# Designing a minibinder against a ClpP family protease

The target is a ClpP family protease from Enorma sp., possibly a single domain of it.

Target sequence: MEQRIISPRTMRETARGIALTSIYDEMLSRRELSVTGAIDAAMAFDICQQLLQLEHDGPSAEVTLYVASPGGSVSAGLAIVDAMRTIACPVRTVCLDTAASMGAIIFVCGDRREMFPHAELMIHDPLIQNAGGSALSV

Starting binder sequence: SNSFLEALRYFLKNDLELFRKVVNAFSEQTDDPEFIERYQEAVEAAETADDEEKEEIAEEVVEVIRESQ

All structures and changes in binding described here come from computation, and none has been measured in the lab.

## Candidate 1

Changing binder Tyr10 to Val and Gln69 to Arg leaves predicted affinity about the same, so the starting design remains the parent. Valine still meets target Leu78 from helix 1, suggesting that this contact does not need an aromatic ring. At the C-terminus, Gln69 hydrogen bonds to the backbone of target Leu121, whereas arginine finds no lasting partner. The backbone hydrogen bond from binder Phe4 to target Ser101 also goes, at no evident net cost.

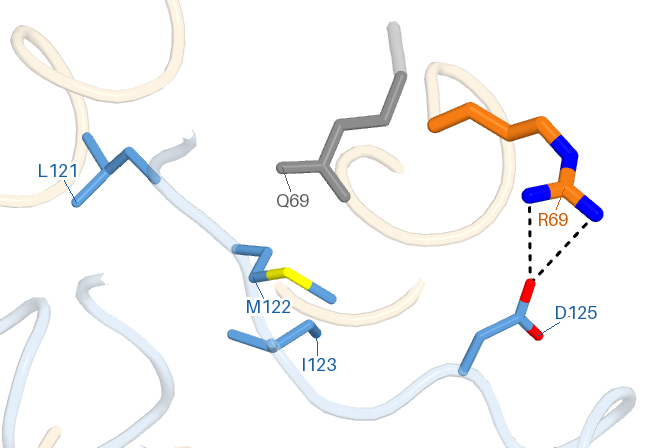
Gln69 to Arg near target Leu121, Met122, Ile123 and Asp125, with the old side chain in gray, the new one in orange and target residues in blue. In every panel, a dashed line is a polar contact in that particular model; the text follows the consensus of the predictions, so the two can differ.

## Candidate 2

With Asn2 to Glu and Glu6 to Gln, the modelled interface improves, and this candidate becomes the parent. Neither residue at position 2, in the N-terminal loop, holds a steady contact. Position 6 lies against target Val74 before and after, and a neutral amide may suit that hydrophobic neighbour better than a carboxylate. Still, the mutations arrive together, and the contacts offer little explanation: the only other change is that binder Val62 leaves target Ile123.

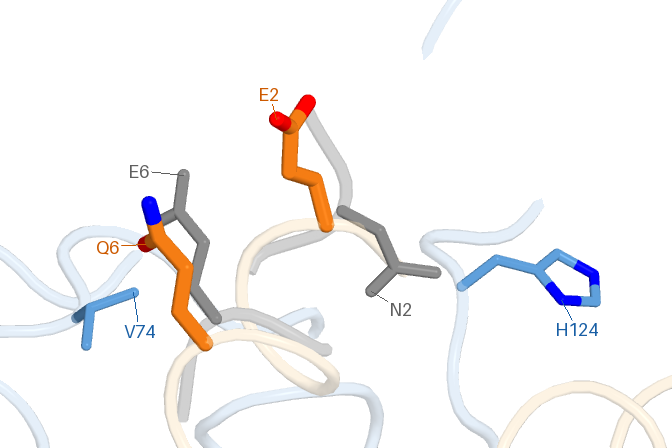
Glu6 to Gln and Asn2 to Glu, with target Val74 and His124.

## Candidate 3

Ala25 to Val together with Arg66 to Gln is expected to enhance affinity, and both are carried forward in the new parent. On helix 2, alanine reaches only target Val108, while the bulkier valine also meets target Arg113, plausibly filling spare room. On helix 4, Arg66 only grazes target Ile123, but glutamine settles against Ile123 and His124 and hydrogen bonds to the histidine. Binder Ser1 also gains target His124, while binder Phe26 loses target Met122. This comparison alone cannot say which mutation matters more.

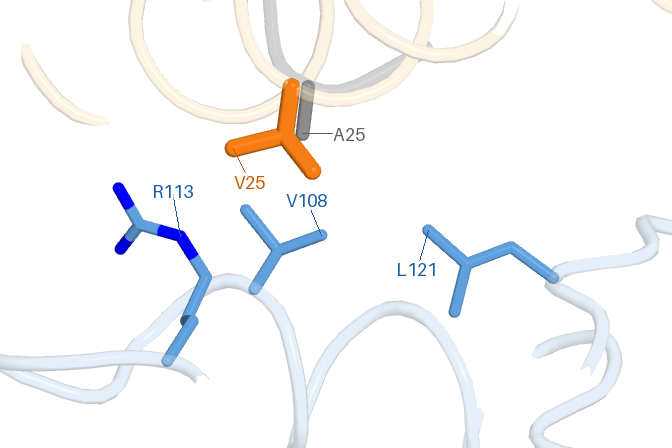
Ala25 to Val, with target Val108, Arg113 and Leu121.

## Candidate 4

Val25 to Asp and Gln69 to Leu are predicted to destabilize the complex severely, and the binder can no longer be placed with confidence. In the parent, Val25 covers target Val108. Aspartate might seem a partner for nearby target Arg113, but it would also press a charge against that hydrophobic valine. Leucine, meanwhile, cannot make the side-chain hydrogen bond that Gln69 offers the backbone of target Leu121. Either could be responsible.

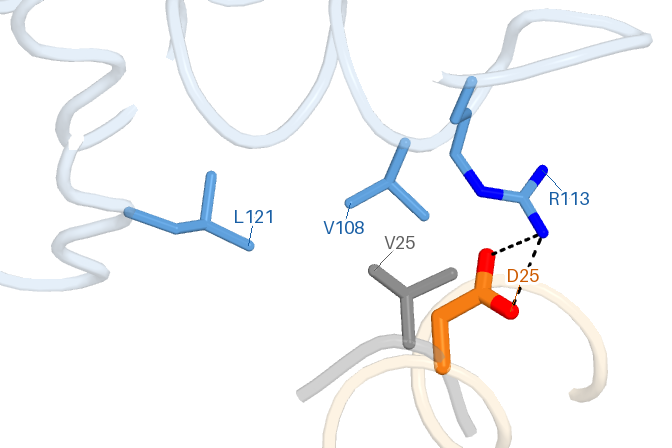
Val25 to Asp, with target Val108, Arg113 and Leu121.

## Candidate 5

On mutating Phe26 to Ile, predicted affinity decreases sharply, and no reliable binding mode emerges. The parent's ring extends from helix 2 to target Ala104, Leu121 and Ile123, bridging a helix and the strand and loop beside it. Isoleucine is also hydrophobic, but it is shorter and branches close to the backbone. The site therefore seems to need the reach and flat shape of the ring as well as its nonpolar character.

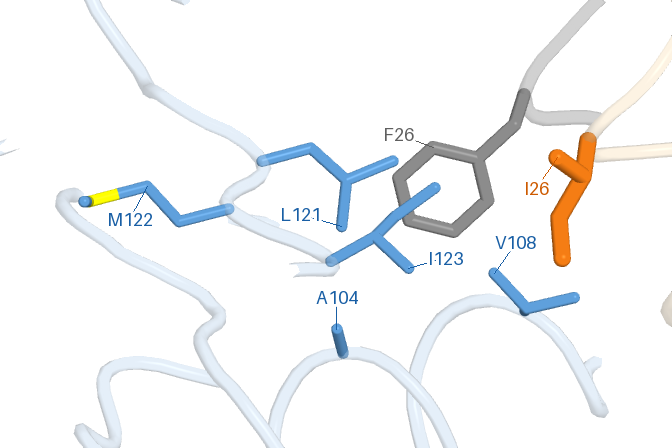
Phe26 to Ile, with target Ala104, Val108, Leu121, Met122 and Ile123.

## Candidate 6

Here Ser3 to Tyr is paired with Gln69 to Gly, and the modelled interface deteriorates badly. Ser3, at the start of helix 1, sits lightly among target Gly72, Val74, Ser101 and Met102. Tyrosine leans on Val74 and may be too large for the space. Glycine gives up the contacts of Gln69 with target Leu121 and Met122. Helix 2 loosens too, as binder Phe26 loses target Ala104 and binder Gln29 loses target Leu121, but the damage cannot be assigned to one mutation.

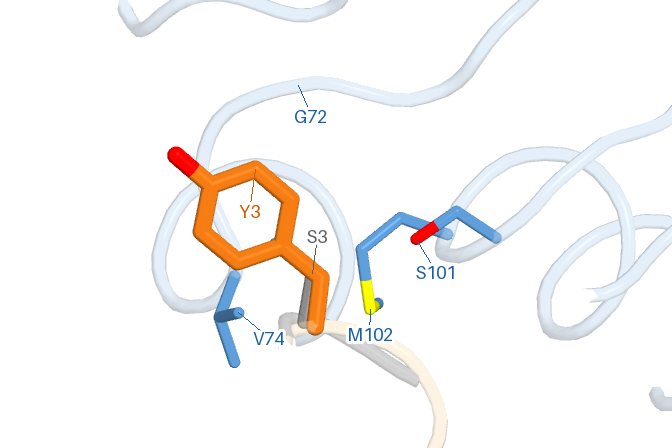
Ser3 to Tyr, with target Gly72, Val74, Ser101 and Met102.

## Candidate 7

Ala7 to Arg with Gln66 to Ser is expected to reduce affinity. Ala7 rests on target Ile105, and arginine extends further to Val74 and Met102, bringing a charge into hydrophobic surroundings where it is probably unwelcome. Serine at 66 loses target His124 and only brushes Ile123. Binder Ser1 also lets go of target Ile123 and His124, and binder Val22 leaves target Ile105. The longer reach at position 7 does not make up for these losses.

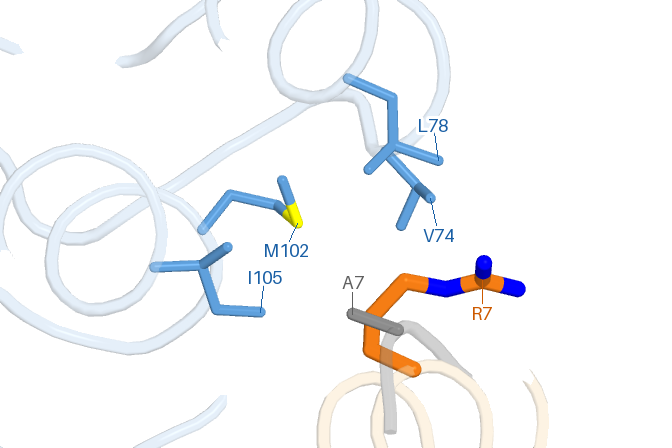
Ala7 to Arg, with target Val74, Leu78, Met102 and Ile105.

## Candidate 8

The combination of Val22 to Lys and Gln69 to Met causes a large decrease in predicted affinity, leaving the binder's position uncertain. In the parent, Val22 on helix 2 fits against target Ile105 and Val108. Lysine would put a long, charged side chain on this nonpolar patch, not far from the positive target Arg113. That is a plausible cause, although methionine also removes the hydrogen-bonding amide at position 69.

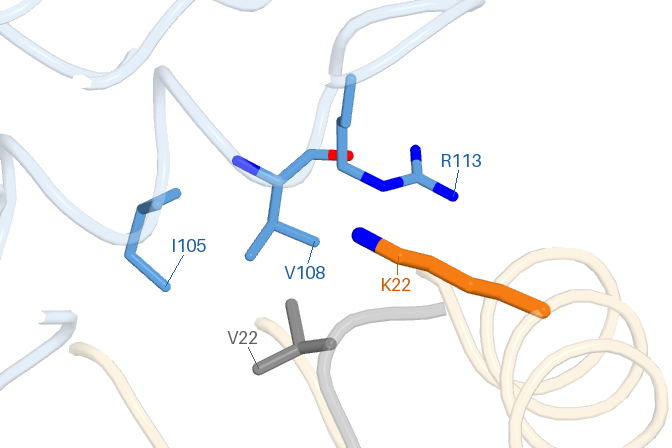
Val22 to Lys, laid onto the parent's pose, with target Ile105, Val108 and Arg113.

## Candidate 9

The single mutation Phe4 to Leu is predicted to destabilize the complex greatly. Phenylalanine spans target Ser101, Ile105 and Ile123, and leucine keeps the isoleucines but falls short of the serine. Binder Ser1 loses its hold on target Ile123 and His124, binder Val22 leaves target Ile105, and binder Lys21 comes near the like charge of target Arg85. A new contact between binder Gln69 and target Ile123 does not compensate. The ring appears to help seat the whole binder.

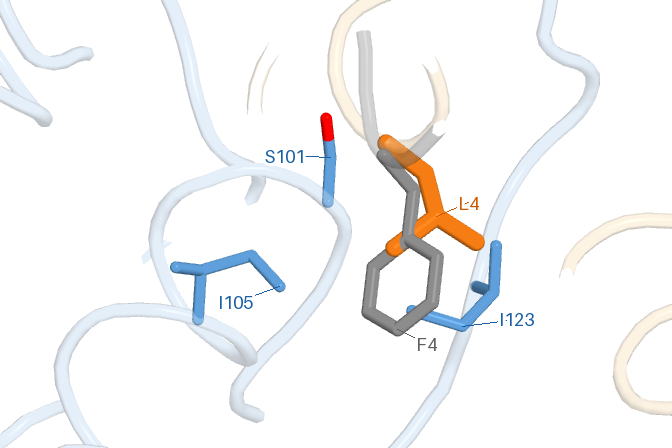
Phe4 to Leu, with target Ser101, Ile105 and Ile123.

## Candidate 10

Mutating Gln66 to Arg, its starting identity, has no appreciable effect on predicted affinity, and the parent keeps glutamine. Arginine still lies against target Ile123 but drops the interaction with His124, and the backbone hydrogen bond between binder Ser1 and target Ile123 disappears. These polar contacts seem dispensable here. Since this candidate is simply candidate 2 with Val25, it points to the valine as the main source of the gain in candidate 3.

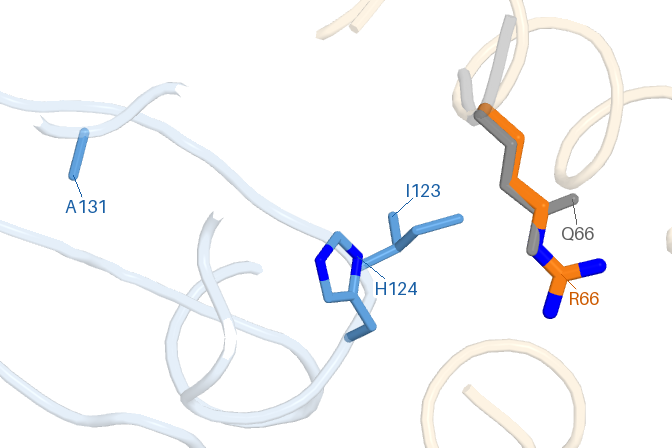
Gln66 to Arg, with target Ile123, His124 and Ala131.

## Candidate 11

When Phe11 to Tyr accompanies Gln69 to Met, the modelled interface deteriorates markedly. Tyrosine touches target Leu78 and Ile105 from helix 1 just as phenylalanine does, but adds a hydroxyl that may be costly to bury there. Methionine loses the hydrogen bond to target Leu121 and the contact with Met122, remaining only loosely near the leucine. Binder Phe26 also slips off target Ala104. Both mutations are suspects.

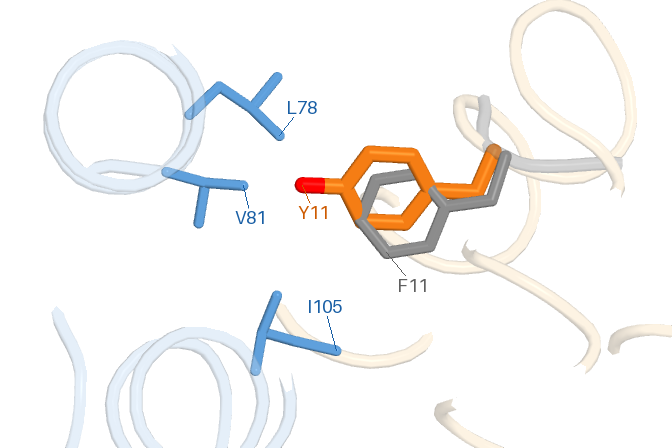
Phe11 to Tyr, with target Leu78, Val81 and Ile105.

## Candidate 12

Lys21 to Val is expected to reduce affinity. The lysine on helix 2 sits close to target Arg113, so removing its charge might look helpful. However, it also lays its aliphatic stem on target Val108 and hydrogen bonds to the backbone of Gly110, and the short valine does neither well. Binder Phe26 and Gln29 lose target Ala104 and Leu121 respectively, though binder Ala7 gains target Met102. The lysine's contacts apparently outweigh any repulsion.

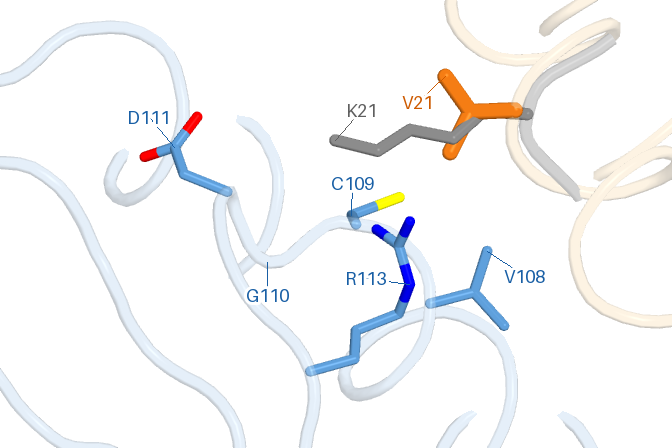
Lys21 to Val, with target Val108, Cys109, Gly110, Asp111 and Arg113.

## Candidate 13

With Phe11 to Tyr and Asp15 to Leu, predicted affinity decreases steeply. Asp15, in the loop between helices 1 and 2, forms a salt bridge with target Arg85, which leucine can only skim. Tyrosine again keeps target Leu78 and Ile105, and binder Ala7 picks up target Met102. The lost salt bridge is the most visible change, but both candidates containing Tyr11 fare very poorly, so the hydroxyl may share the blame.

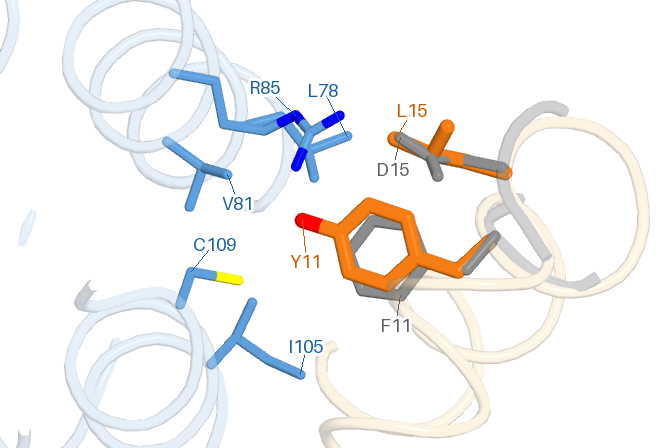
Phe11 to Tyr and Asp15 to Leu, with target Leu78, Val81, Arg85, Ile105 and Cys109.

## Candidate 14

Tyr10 to Arg and Gln29 to Leu leave the modelled interface about as good as the parent's, and neither is kept. Arginine lies along target Leu78, which tyrosine only brushes in this parent. Leucine takes over the contact of Gln29 with target Leu121. Binder Lys21 gains target Cys109, while binder Ser1, Val22 and Phe26 each shed a contact. Positions 10 and 29 look permissive, perhaps because the carbon portions of quite different side chains can serve.

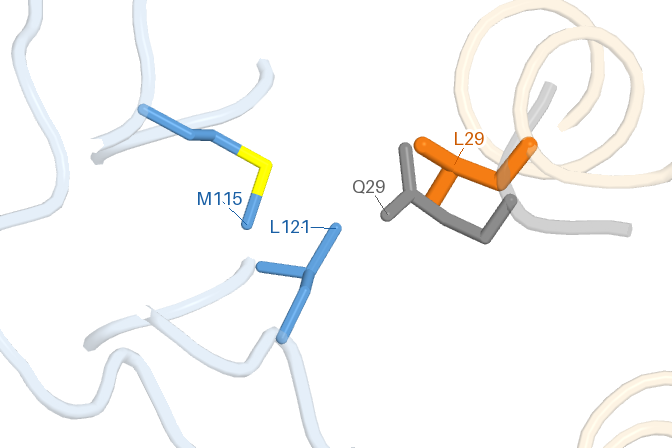
Gln29 to Leu, with target Met115 and Leu121.

## Candidate 15

Together, Phe4 to Leu and Leu18 to Ala are predicted to destabilize the complex strongly. Leu4 now holds only target Ile105, losing Ser101 and Ile123. On helix 2, Leu18 touches target Arg85 and Cys109, whereas alanine misses the cysteine. The binder seems to shift: its Tyr10 hydrogen bonds to target Asp82 and its Phe11 reaches target Val81, but its Lys21 leaves target Val108. Leu4 is already very damaging alone, so the cost of Ala18 remains unknown.

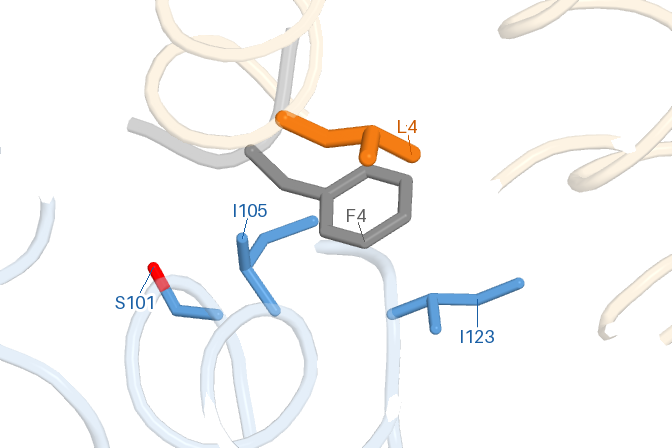
Phe4 to Leu, with target Ser101, Ile105 and Ile123.

## Candidate 16

Ser3 to Val, on its own, is expected to reduce affinity substantially. Valine makes firmer contact than serine with target Val74 and Met102, yet binder Ser1 loses target His124 and binder Phe26 loses target Ala104. As with tyrosine in candidate 6, extra bulk here may keep the rest of the binder from seating. Valine is also less suited than serine to the start of a helix.

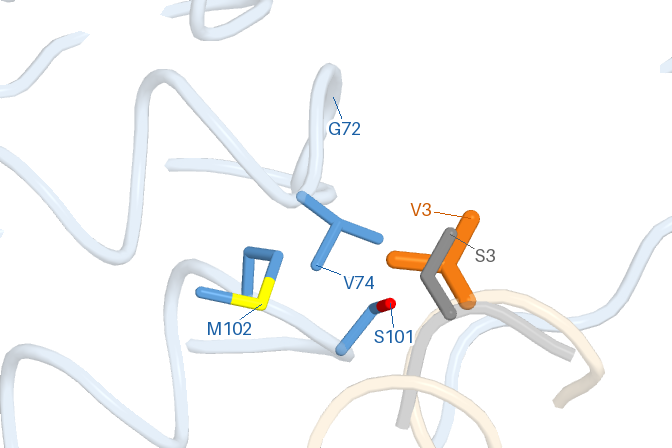
Ser3 to Val, with target Gly72, Val74, Ser101 and Met102.

## Candidate 17

After Ala7 to Thr and Leu18 to Glu, the modelled interface deteriorates. Threonine retains target Ile105 and adds Met102, though its branched, polar side chain may fit helix 1 less well. Glutamate forms a salt bridge with target Arg85 but abandons Cys109, and binder Lys21 loses its hydrogen bond to target Gly110. Since binder Asp15 already pairs with that arginine, another acid may add little in exchange for the nonpolar contact. The two effects are not separable.

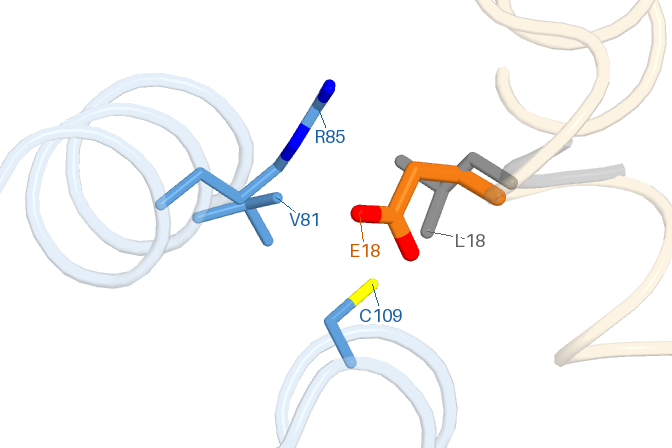
Leu18 to Glu, with target Val81, Arg85 and Cys109.

## Candidate 18

With Glu2 to Gly, predicted affinity increases, making this candidate the parent. Glutamate has no steady partner, while glycine just reaches target Asp125 and Pro126. The backbones of binder Phe4 and Leu5 now hydrogen bond to target Asp125, and binder Val62 meets target Ile128. In exchange, binder Ser1 releases target Ile123 and His124, and binder Gln69 loses its bond to target Leu121. Removing bulk and negative charge probably lets the acidic target loop approach the start of helix 1, where exposed backbone amides suit a carboxylate.

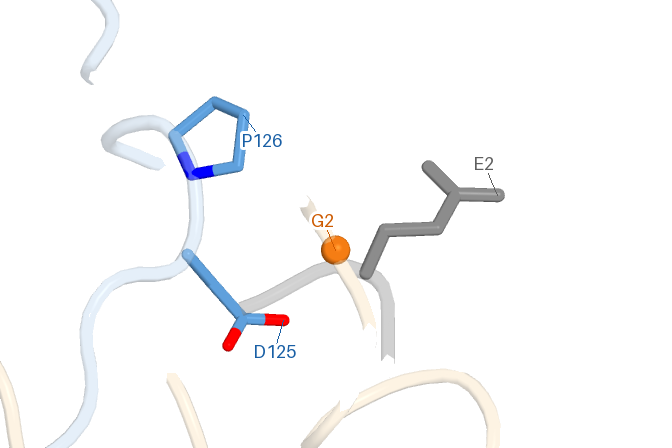
Glu2 to Gly, with target Asp125 and Pro126.

## Candidate 19

Leu5 to Met is predicted to destabilize the complex, so the parent stands. Positions 4 and 5 both lose their backbone hydrogen bonds to target Asp125, binder Gln66 loses its bond to that residue, and binder Val62 leaves target Ile128. Hydrogen bonds from binder Ser3 to target Ser101 and from binder Gln69 to target Leu121 return without making up the difference. Leu5 binds through its backbone, so the effect is presumably indirect, with leucine supporting the local shape that receives the target loop.

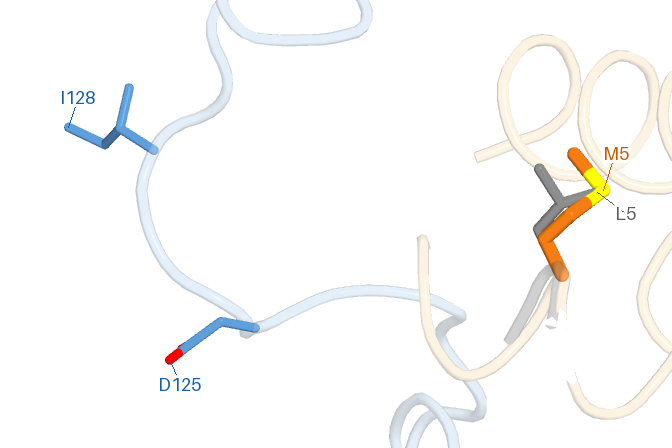
Leu5 to Met, with target Asp125 and Ile128.

## The final design

Candidate 18 is the best overall, with a confidently modelled interface and far higher predicted affinity than the start. Its net mutations are Asn2 to Gly, Glu6 to Gln, Ala25 to Val and Arg66 to Gln.

Final binder sequence: SGSFLQALRYFLKNDLELFRKVVNVFSEQTDDPEFIERYQEAVEAAETADDEEKEEIAEEVVEVIQESQ

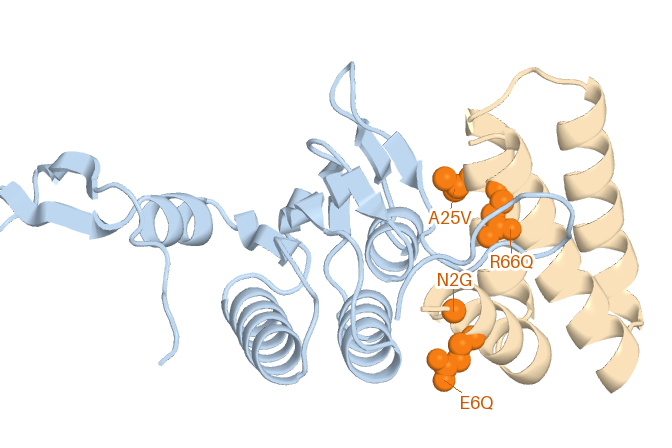
The whole final complex, with the target in pale blue, the binder in pale orange and side chains that differ from the start as orange spheres.

## What this target wants

The predictions favor a hydrophobic face covering target Leu78, Ala104, Ile105, Val108, Leu121 and Ile123. Binder Phe4 and Phe26 are the clearest anchors, since a smaller aliphatic residue at either is very costly. Valine is favored at 25. Ala7, Phe11, Leu18 and Val22 complete the face and seem best left nonpolar, though they were changed only in paired mutations.

At the edges, the models favor binder Lys21 reaching the backbone of target Gly110, and retain binder Asp15 against target Arg85 and Gln6 beside target Val74. Binder Gly2, a small Ser3 and Leu5 suit the arrangement in which target Asp125 meets the start of helix 1, while binder Val62, Ile65 and Gln66 line the target loop from Ile123 to Ile128. Binder positions 10 and 29 appear tolerant, and 66 accepted arginine in an earlier parent. Gln69 is prudent to keep, although its contribution is never isolated.

The predictions argue against shrinking the aromatic anchors, crowding the binder's N-terminus, or placing charges and hydroxyls on the hydrophobic face, even where doing so adds a local contact.